The target was a type II toxin-antitoxin system HigB family toxin from Truepera.

Target sequence: MNVVAPRTLRAFWEKHPHAETPLRDWLKLMQGSSFTNFSKLREVFPSADYVAAQELSIFNIGGNKYRLVTFIRYTSQTVFIKRVMTHAEYTRWNAQRRP

Starting antibody Fv, with heavy and light chains each numbered sequentially: VH: QVQLQQPGAELVKPGASVKLSCKASGYTFTYYTINWVKQRPGQGLEWIGNITPEFGRINYNERFKSKATLTVDTSSSTAYMQLSSLTSDDSAVYYCARTSEDVEGIDYWGQGTLVTVSA VL: EIVMTQAAPSVPVTPGESVSISCRSSKSLLSSNGNNYLYWFLQRPGQSPQLLIYRASNRFSGVPDRFSGSGSGTAFTLRISRVEAEDVGVYYCLQDLELPYTFGAGTKLELK

Co-folded model of the target and the binder:
């Protein structure tokens, strides 16, 4: 799949150096795959979560340390990276996002 | 400033091949998808395919799968499209264009390369 | 593959007037996230295309506010208020919801 990774990936692992290797591993695996839907994606990423209302796919990175929020357009085989956060940042972001 | 630099013109003979370049600057080349688009004189736009530079993941429009080959050179931040077995139908302007997360689609275009196939 | 139709090949306009350009798709471009993956480009004479409107209704950076996009699903409209001479060119719609990406045939805006 084509992964569009904003410049903020580099900025994130510059602040969180232990995130670089697991994020690069995620990129290689995602780019080497051609998922047709979320069910197929979960076969490779079993801990991934899906937020149907926003079409967000959320990955655990580095075990439980980091969260990667993406938008995946399966029909164009494109993945957009929306946010990368620590687990604590994600918990706050996710609570504020929900009504 | 995002820029995609393309040579202005290529004159080629029928049956030959040509390799068109698209040099990127002003952003991180390996993180963005490059699209290629054909425009025949006085006609509309036709999507050829795209490539993601870091791992060379490629999608082709089926109409161009036997005509075009997409590659990248990450060390020079340059995308390439090779057109093979050229005919007069391949005479067109060829654009490269970037897909970005900001618009979730194509945002910036190169200036285009005019390919003229002439005996 | 999704067919994009711009029914008018050209639209004549007097400077200062407003104009609308239509685009239709053979399949809904509305995603479940509420976005329509429909894009408007302007190609001025002798130039490459430039992005005007992304995801049906959002103006791209640097685009004057006299350009606006509307519509959803299969029917979309680009509106240009108070047309200026620099607005002359060919307007293309593009869908990038699914591969292959497809363009409309274009609508040429011409001064009367």
């Amino acid at each position: 799949m084509n992964v569009v990774a904003p410049r903020t990936l580099r900025a994130f692992w510059e602040k969180h150096p232990h995130a670089e290797t697991p994020l690069r591993d995620w990129l290689k695996l995602m780019q080497g795959s051609s998922f047709t839907n979320f069910s197929k994606l979960r076969e490779v990423f079993p801990s991934a979560d899906y937020v149907a209302a926003q079409e967000l796919s959320i990955f655990n990175i580095g075990g439980n340390k980091y969260r990667l929020v993406t938008f995946i357009r399966y029909t164009s085989q494109t993945v957009f990276i929306k946010r990368v956060m620590t687990h604590a940042e994600y918990t706050r972001w996710n609570a504020q996002r929900r009504p | 400033q995002v820029q995609l630099q393309q040579p202005g013109a290529e004159l080629v003979k029928p049956g030959a091949s040509v390799k068109l370049s698209c040099k990127a600057s002003g952003y991180t080349f390996t993180y963005y998808t490059i699209n290629w688009v054909k425009q025949r004189p006085g006609q509309g736009l036709e999507w050829i395919g795209n490539i993601t530079p870091e791992f060379g993941r490629i999608n082709y429009n089926e109409r161009f799968k036997s005509k075009a080959t997409l590659t990248v050179d990450t060390s020079s931040s340059t995308a390439y499209m090779q057109l093979s077995s050229l005919t007069s139908d391949d005479s067109a302007v060829y654009y490269c264009a970037r897909t970005s997360e900001d618009v979730e689609g194509i945002d910036y275009w190169g200036q285009g390369t005019l390919v003229t196939v002439s005996a | 593959e999704i067919v994009m139709t711009q029914a008018a090949p050209s639209v004549p306009v007097t400077p200062g007037e407003s104009v609308s350009i239509s685009c239709r798709s053979s399949k809904s471009l509305l995603s479940s996230n509420g976005n329509n993956y429909l894009y408007w480009f302007l190609q001025r004479p002798g130039q490459s295309p430039q992005l005007l409107i992304y995801r049906a209704s959002n103006r791209f950076s640097g685009v004057p506010d006299r350009f606006s996009g509307s519509g959803s699903g299969t029917a979309f409209t680009l509106r240009i208020s108070r047309v200026e001479a620099e607005d002359v060119g060919v307007y293309y719609c593009l869908q990038d919801l699914e591969l292959p990406y497809t363009f409309g045939a274009g609508t040429k805006l011409e001064l009367k």

Every structure and binding outcome described here was predicted by computation, and none was measured.

The first step combined heavy Thr33→Ile, heavy Arg57→Tyr and light Ser32→Gly. Thr33 had only grazed target Asn2 and Val4, Arg57 lay against Asn2 and Gln31 and hydrogen-bonded to Ser34, and Ser32 hydrogen-bonded to Glu55. The result was expected to be a stronger binder and became the reference. Ile33 packed against Asn2 and Val4, Tyr57 covered Met1 and Asn2 while bonding to Ser34 and Gln77, and Gly32 reached Glu55 through its backbone. Closer packing around the target's N-terminus plausibly helped, though no single replacement could be credited.

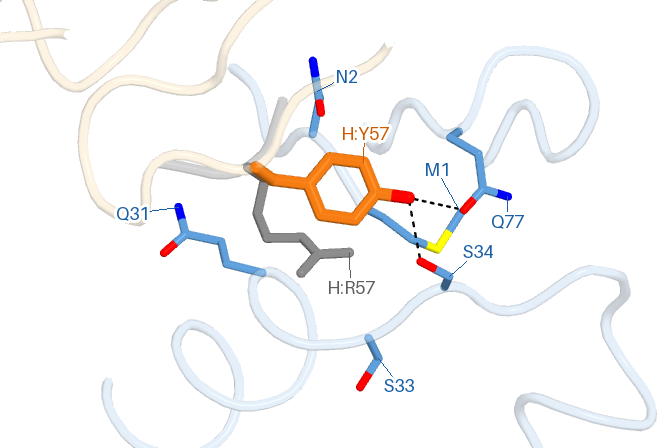
Heavy Arg57→Tyr near target Met1, Asn2, Gln31, Ser34 and Gln77, with the old side chain gray, the new one orange and target residues blue. Here and below, any dashes link polar atoms that lie close in one sampled model; the text goes by what most predictions agree on, which may be fewer bonds.

Light Tyr37→Leu changed a CDR-L1 residue that rested against target Phe71 and Arg73. This design was expected to be a much weaker binder and was dropped. No reliable pose emerged, but an aromatic ring suits both a phenyl and a guanidinium neighbor, and the shorter leucine probably could not substitute.

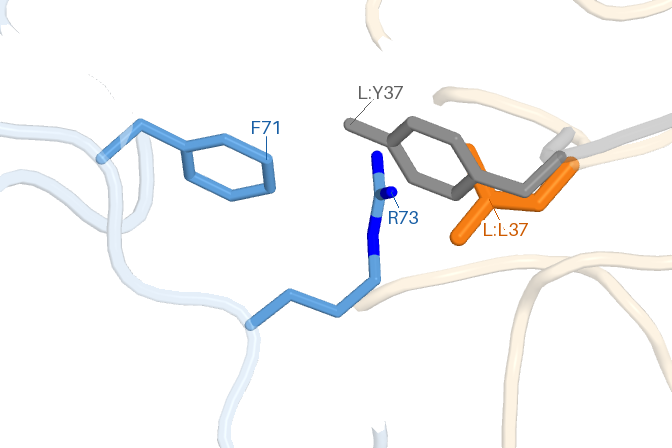
Light Tyr37→Leu beside target Phe71 and Arg73.

Next, light Tyr37→Leu was joined by heavy Ile33→Phe, at the contact with target Asn2 and Val4, and light Gly32→Thr, at the backbone bond to Glu55. A much weaker binder was expected, again without a dependable pose. Leu37 alone had done as much, so little could be learned about the other two.

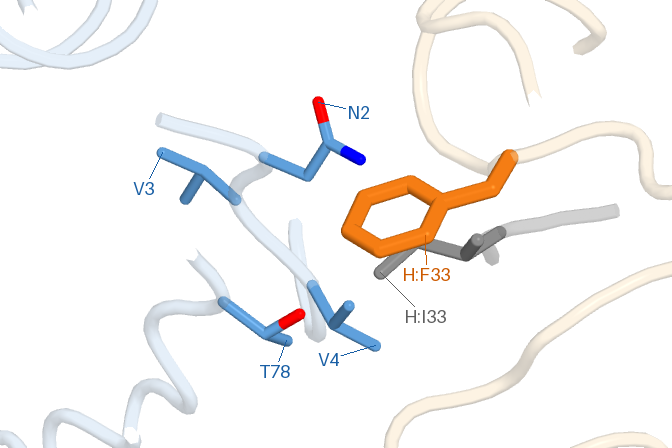
Heavy Ile33→Phe near target Asn2, Val3, Val4 and Thr78.

Heavy Phe55→Asn, Asn59→Tyr and Glu104→Tyr came together. Phe55 had lain on target Lys28 and Gln31, and Asn59 skirted Asn2, Ser76 and Gln77. Glu104, in CDR-H3, packed against Phe71 and Phe80, bonded to Arg73 through its backbone and formed a salt bridge with Lys82. The variant was expected to be a far weaker binder, and the reference stood. It could not be placed confidently on the target; losing either the Phe55 packing or the Glu104 charge might have been responsible.

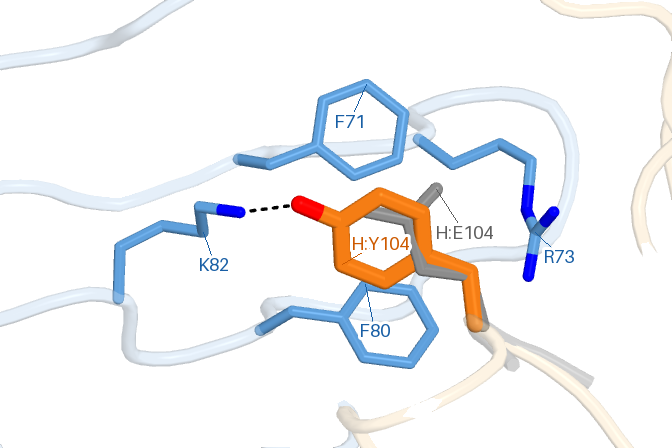
Heavy Glu104→Tyr among target Phe71, Arg73, Phe80 and Lys82.

Light Ser31→His and Asp96→Gly altered a hydrogen bond partner of target Glu55 and a residue that held Arg73 by both a salt bridge and a backbone bond. The pair was expected to make a much stronger binder and was carried forward as the reference. His31 packed against Glu55 and Phe71, and Gly96 kept the backbone bond. Light Asn33 now also touched Phe71, light Tyr101 hydrogen-bonded to Arg73, and heavy Glu101 paired with Lys82. Better coverage of Phe71 and a new partner for Arg73 may have outweighed the lost salt bridge, although the two replacements were never separated.

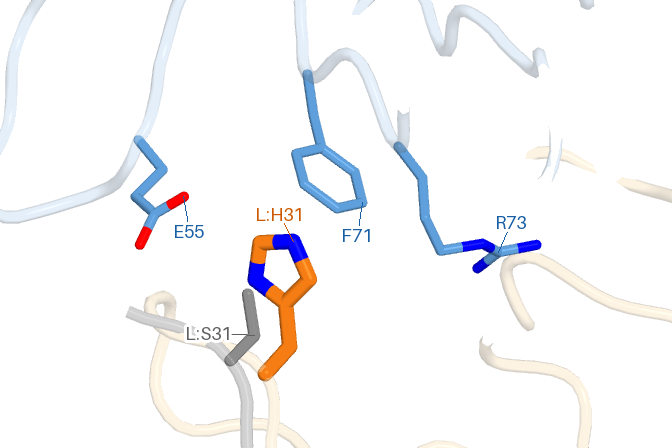
Light Ser31→His near target Glu55, Phe71 and Arg73.

Light Tyr101→Lys replaced the CDR-L3 residue that bonded to target Arg73 and leaned on Ser76. The expectation was a much weaker binder, so the tyrosine stayed. Lysine made neither contact and brought a positive charge close to Arg73, probably adding repulsion to the loss.

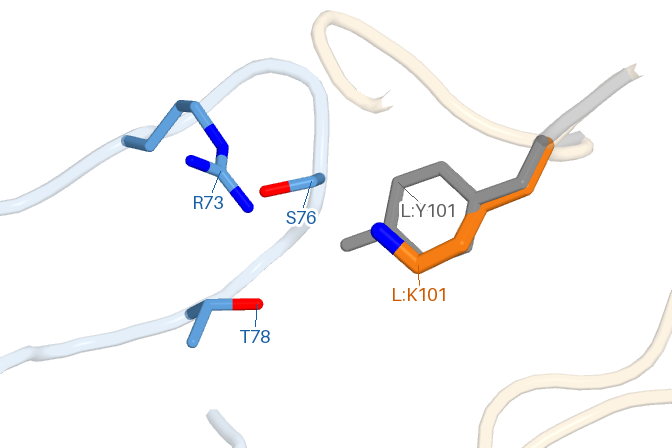
Light Tyr101→Lys near target Arg73, Ser76 and Thr78.

In the current reference, heavy Asn59 hydrogen-bonded to target Asn2. With Asn59→Thr, the design was expected to be a weaker binder and was set aside. Threonine scarcely reached Asn2, and heavy Tyr57 lost its backbone bond to the same residue, suggesting that the longer amide supported a small hydrogen bond network.

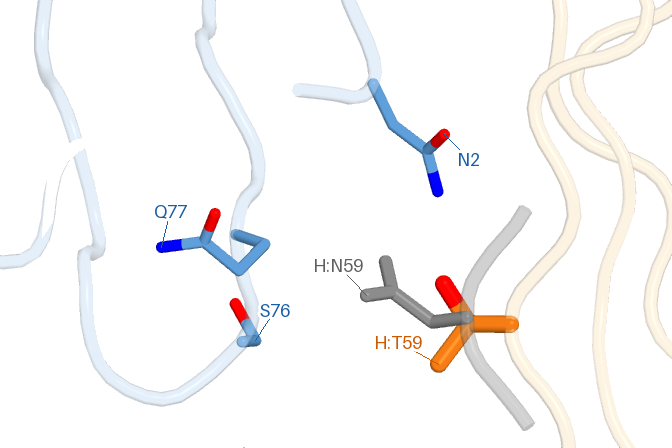
Heavy Asn59→Thr near target Asn2, Ser76 and Gln77.

Heavy Ser100→Ile enlarged a CDR-H3 residue that only brushed target Val4 and Phe80. It was expected to give a weaker binder, and serine was retained. Isoleucine gained no real packing, while neighboring Glu101 lost its salt bridge to Lys82. The branched side chain may have disturbed the loop, but the contacts gave no firm explanation.

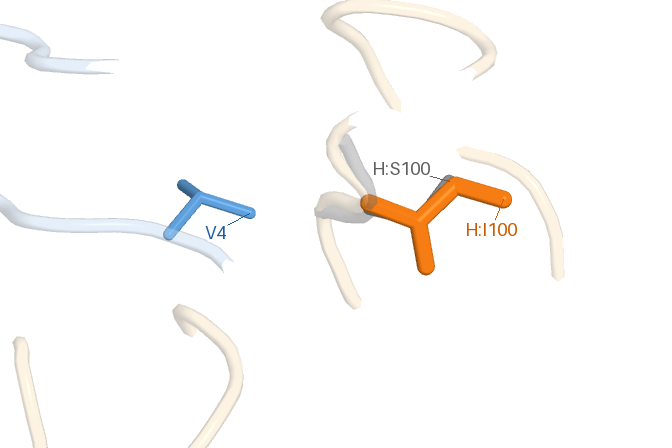
Heavy Ser100→Ile beside target Val4.

The following step combined heavy Glu104→Asp with light Gly32→Ser and Tyr37→Ile. Glu104 spanned target Phe71, Arg73, Phe80 and Lys82, Gly32 now barely met Ala53 and Glu55, and Tyr37 lay on Phe71 and Arg73. Expected to be a far weaker binder, this design was discarded. It had no trustworthy pose. Losing the Tyr37 ring was a likely cause, given the leucine result, though the shorter acid at heavy 104 could have contributed.

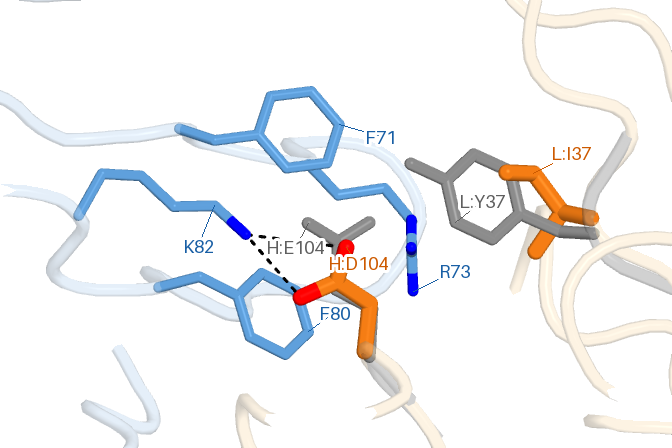
Heavy Glu104→Asp and light Tyr37→Ile around target Phe71, Arg73, Phe80 and Lys82.

Light Tyr101→Asn put a small neutral amide in place of the ring contacting target Arg73 and Ser76. A weaker binder was expected, and the reference held. Asparagine made no lasting target contact. The penalty was milder than with lysine, consistent with one cost for losing the tyrosine and another for adding positive charge.

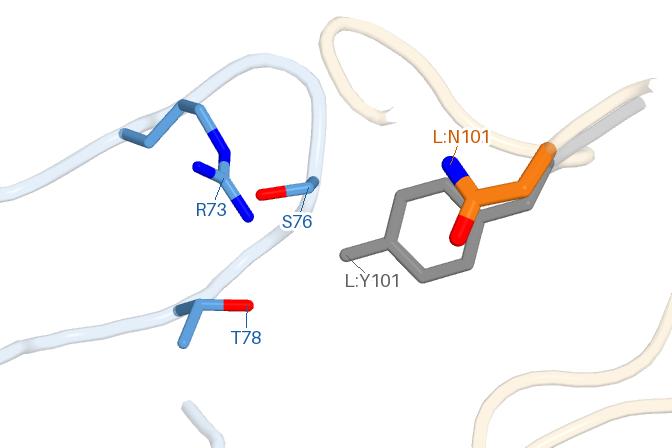
Light Tyr101→Asn near target Arg73, Ser76 and Thr78.

Heavy Tyr31→Phe was paired with the reversion heavy Tyr57→Arg. Tyr31 lay along target Ala5, Pro6 and Arg7 with a backbone-to-backbone bond to Ala5, while Tyr57 contacted Met1, Asn2 and Ser34. This was expected to be about as strong a binder as the reference, which was kept. Phe31 preserved the contacts and also touched Arg10. Arg57 still covered Met1 and Asn2 and bonded to Ser34, adding bonds to the backbone of Gln31 and Ser33. Both positions appeared tolerant, unless opposing effects had cancelled.

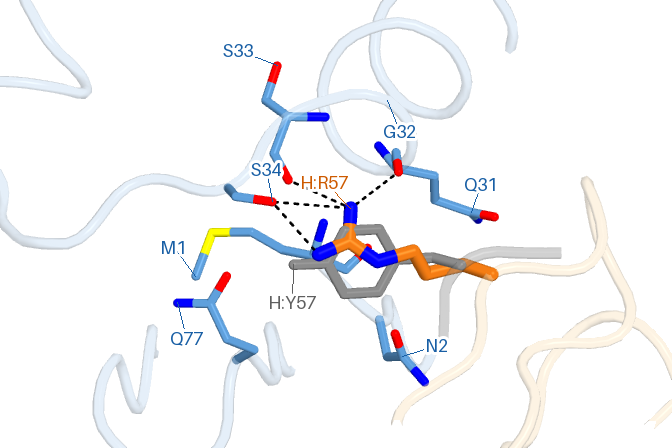
Heavy Tyr57→Arg near target Met1, Asn2, Gln31, Ser33 and Ser34.

Heavy Tyr31→Asp exchanged that same CDR-H1 ring, alongside target Ala5 to Arg7, for a short acid. The design was expected to be a stronger binder and took over as the reference. Asp31 kept the backbone bond to Ala5, hydrogen-bonded to the Arg7 backbone and formed a salt bridge with Arg10. A carboxylate probably suited the start of this arginine-bearing helix better than a ring did.

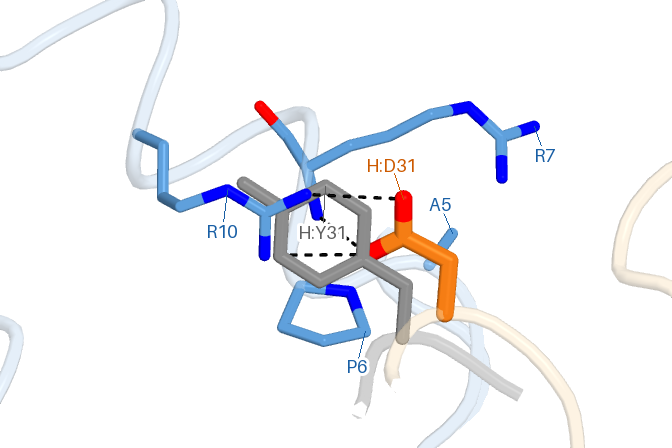
Heavy Tyr31→Asp beside target Ala5, Pro6, Arg7 and Arg10.

Heavy Asp31→Lys, heavy Phe55→Tyr and light Gly96→Asn then changed residues facing target Arg10, the Lys28 and Gln31 pair, and Arg73, respectively. Together they were expected to yield a much weaker binder and were not kept. Lys31 held its bonds to the target backbone but lost the salt bridge. Tyr55 and Asn96 reproduced the old contacts, yet light Tyr101 lost its bond to Arg73 and light Asn33 left Phe71. Charge reversal and crowding at light 96 were both plausible causes.

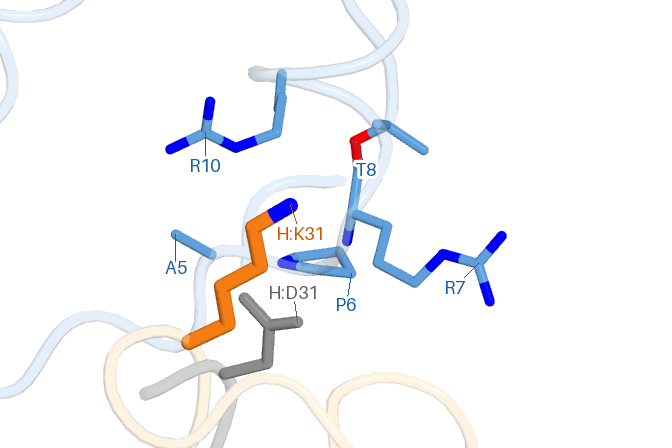
Heavy Asp31→Lys near target Ala5, Pro6, Arg7 and Arg10.

Heavy Glu101→Ile removed an acid that packed against target Ala5, Phe80 and Lys82 and formed a salt bridge with the lysine. It was expected to be neither a stronger nor a weaker binder, leaving the reference in place. Isoleucine still covered Ala5 and Phe80. Either the salt bridge was worth little, or nonpolar packing made up for it.

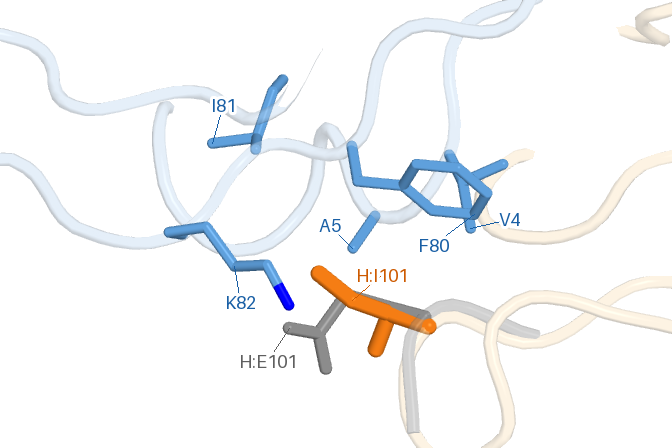
Heavy Glu101→Ile near target Val4, Ala5, Phe80 and Lys82.

Heavy Asp31→Pro and Ser100→Gly altered the residue bonded to target Ala5, Arg7 and Arg10 and the one grazing Val4 and Phe80. The prediction was for a much weaker binder, and neither was adopted. Pro31 had no stable target contact, Gly100 remained marginal, and heavy Glu101 moved from Phe80 and Lys82 to Arg7. Proline lacks both the charge and the backbone NH, which may have unseated this edge, although glycine could also have loosened CDR-H3.

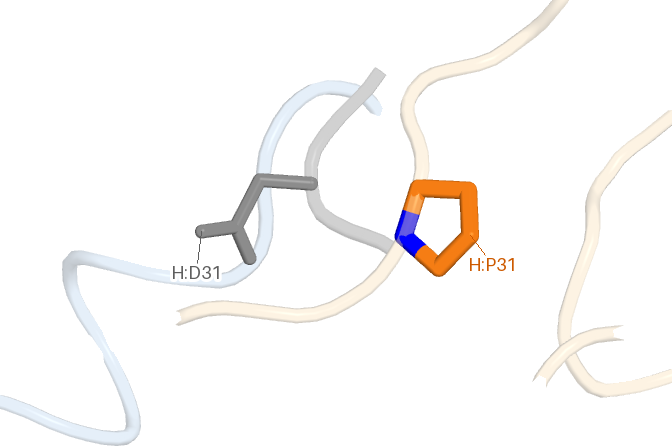
Heavy Asp31→Pro, with the earlier binder superimposed on the new pose.

Heavy Thr28→Ala accompanied light Leu99→Pro. Thr28 hardly touched target Arg10, whereas Leu99 made a backbone-to-backbone bond with Thr75 and packed against Ser76. This variant was expected to be a far weaker binder and was rejected. Ala28 stayed peripheral, and Pro99 touched Thr75 and Ser76 without the hydrogen bond. Heavy Ile33 and Tyr57 also lost some contacts. Proline's inability to donate a backbone bond was the likelier cause, though it was not tested alone.

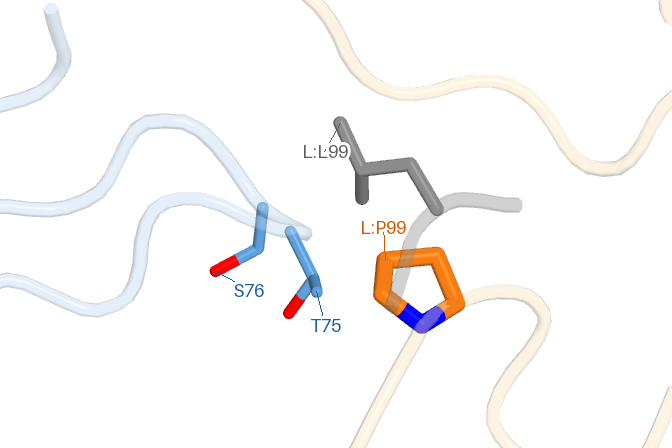
Light Leu99→Pro beside target Thr75 and Ser76.

Light Asn33→Asp added a charge to a residue lying against target Glu55 and Phe71. It was expected to produce a weaker binder, so asparagine remained. Asp33 kept both contacts, but placing one acid beside another was probably unfavorable. Heavy Glu101 also shifted from Phe80 and Lys82 toward Arg7.

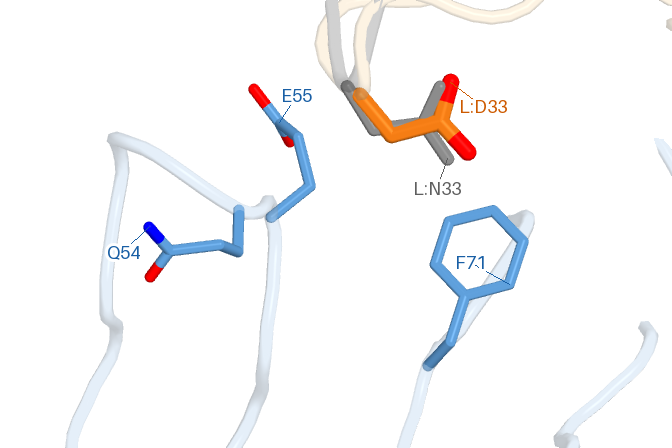
Light Asn33→Asp near target Gln54, Glu55 and Phe71.

The best design was the reference established by heavy Tyr31→Asp. It also carried heavy Thr33→Ile and Arg57→Tyr and light Ser31→His, Ser32→Gly and Asp96→Gly. Its interface was confidently modelled, and it was expected to be a much stronger binder than the starting antibody.

Final sequence: VH: QVQLQQPGAELVKPGASVKLSCKASGYTFTDYIINWVKQRPGQGLEWIGNITPEFGYINYNERFKSKATLTVDTSSSTAYMQLSSLTSDDSAVYYCARTSEDVEGIDYWGQGTLVTVSA VL: EIVMTQAAPSVPVTPGESVSISCRSSKSLLHGNGNNYLYWFLQRPGQSPQLLIYRASNRFSGVPDRFSGSGSGTAFTLRISRVEAEDVGVYYCLQGLELPYTFGAGTKLELK

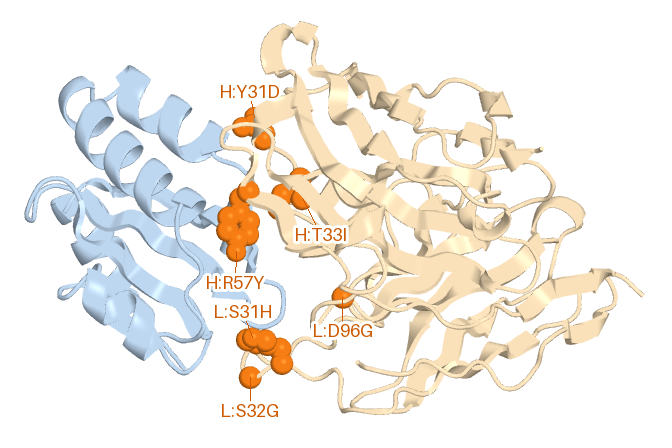
The final complex, with the target pale blue, the binder pale orange and side chains that differ from the start shown as orange spheres.

Around target Phe71 and Arg73, the predictions favored tyrosines at light 37 and 101, with histidine at light 31 and glycine at light 96 as a pair. Along the target's N-terminal stretch, they favored an acid at heavy 31 facing Arg10, asparagine at heavy 59 bonding to Asn2, and the packing of heavy Ile33 with either tyrosine or arginine at heavy 57. Heavy Glu104 and Phe55 seemed worth keeping, though neither was changed alone, while heavy 101 accepted glutamate or isoleucine against Phe80. The predictions argued against positive charge beside target Arg73, negative charge beside Glu55 and isoleucine at heavy 100. Less directly, they also disfavored lysine at heavy 31, and proline at heavy 31 or light 99, where the binder's backbone bonded to the target's.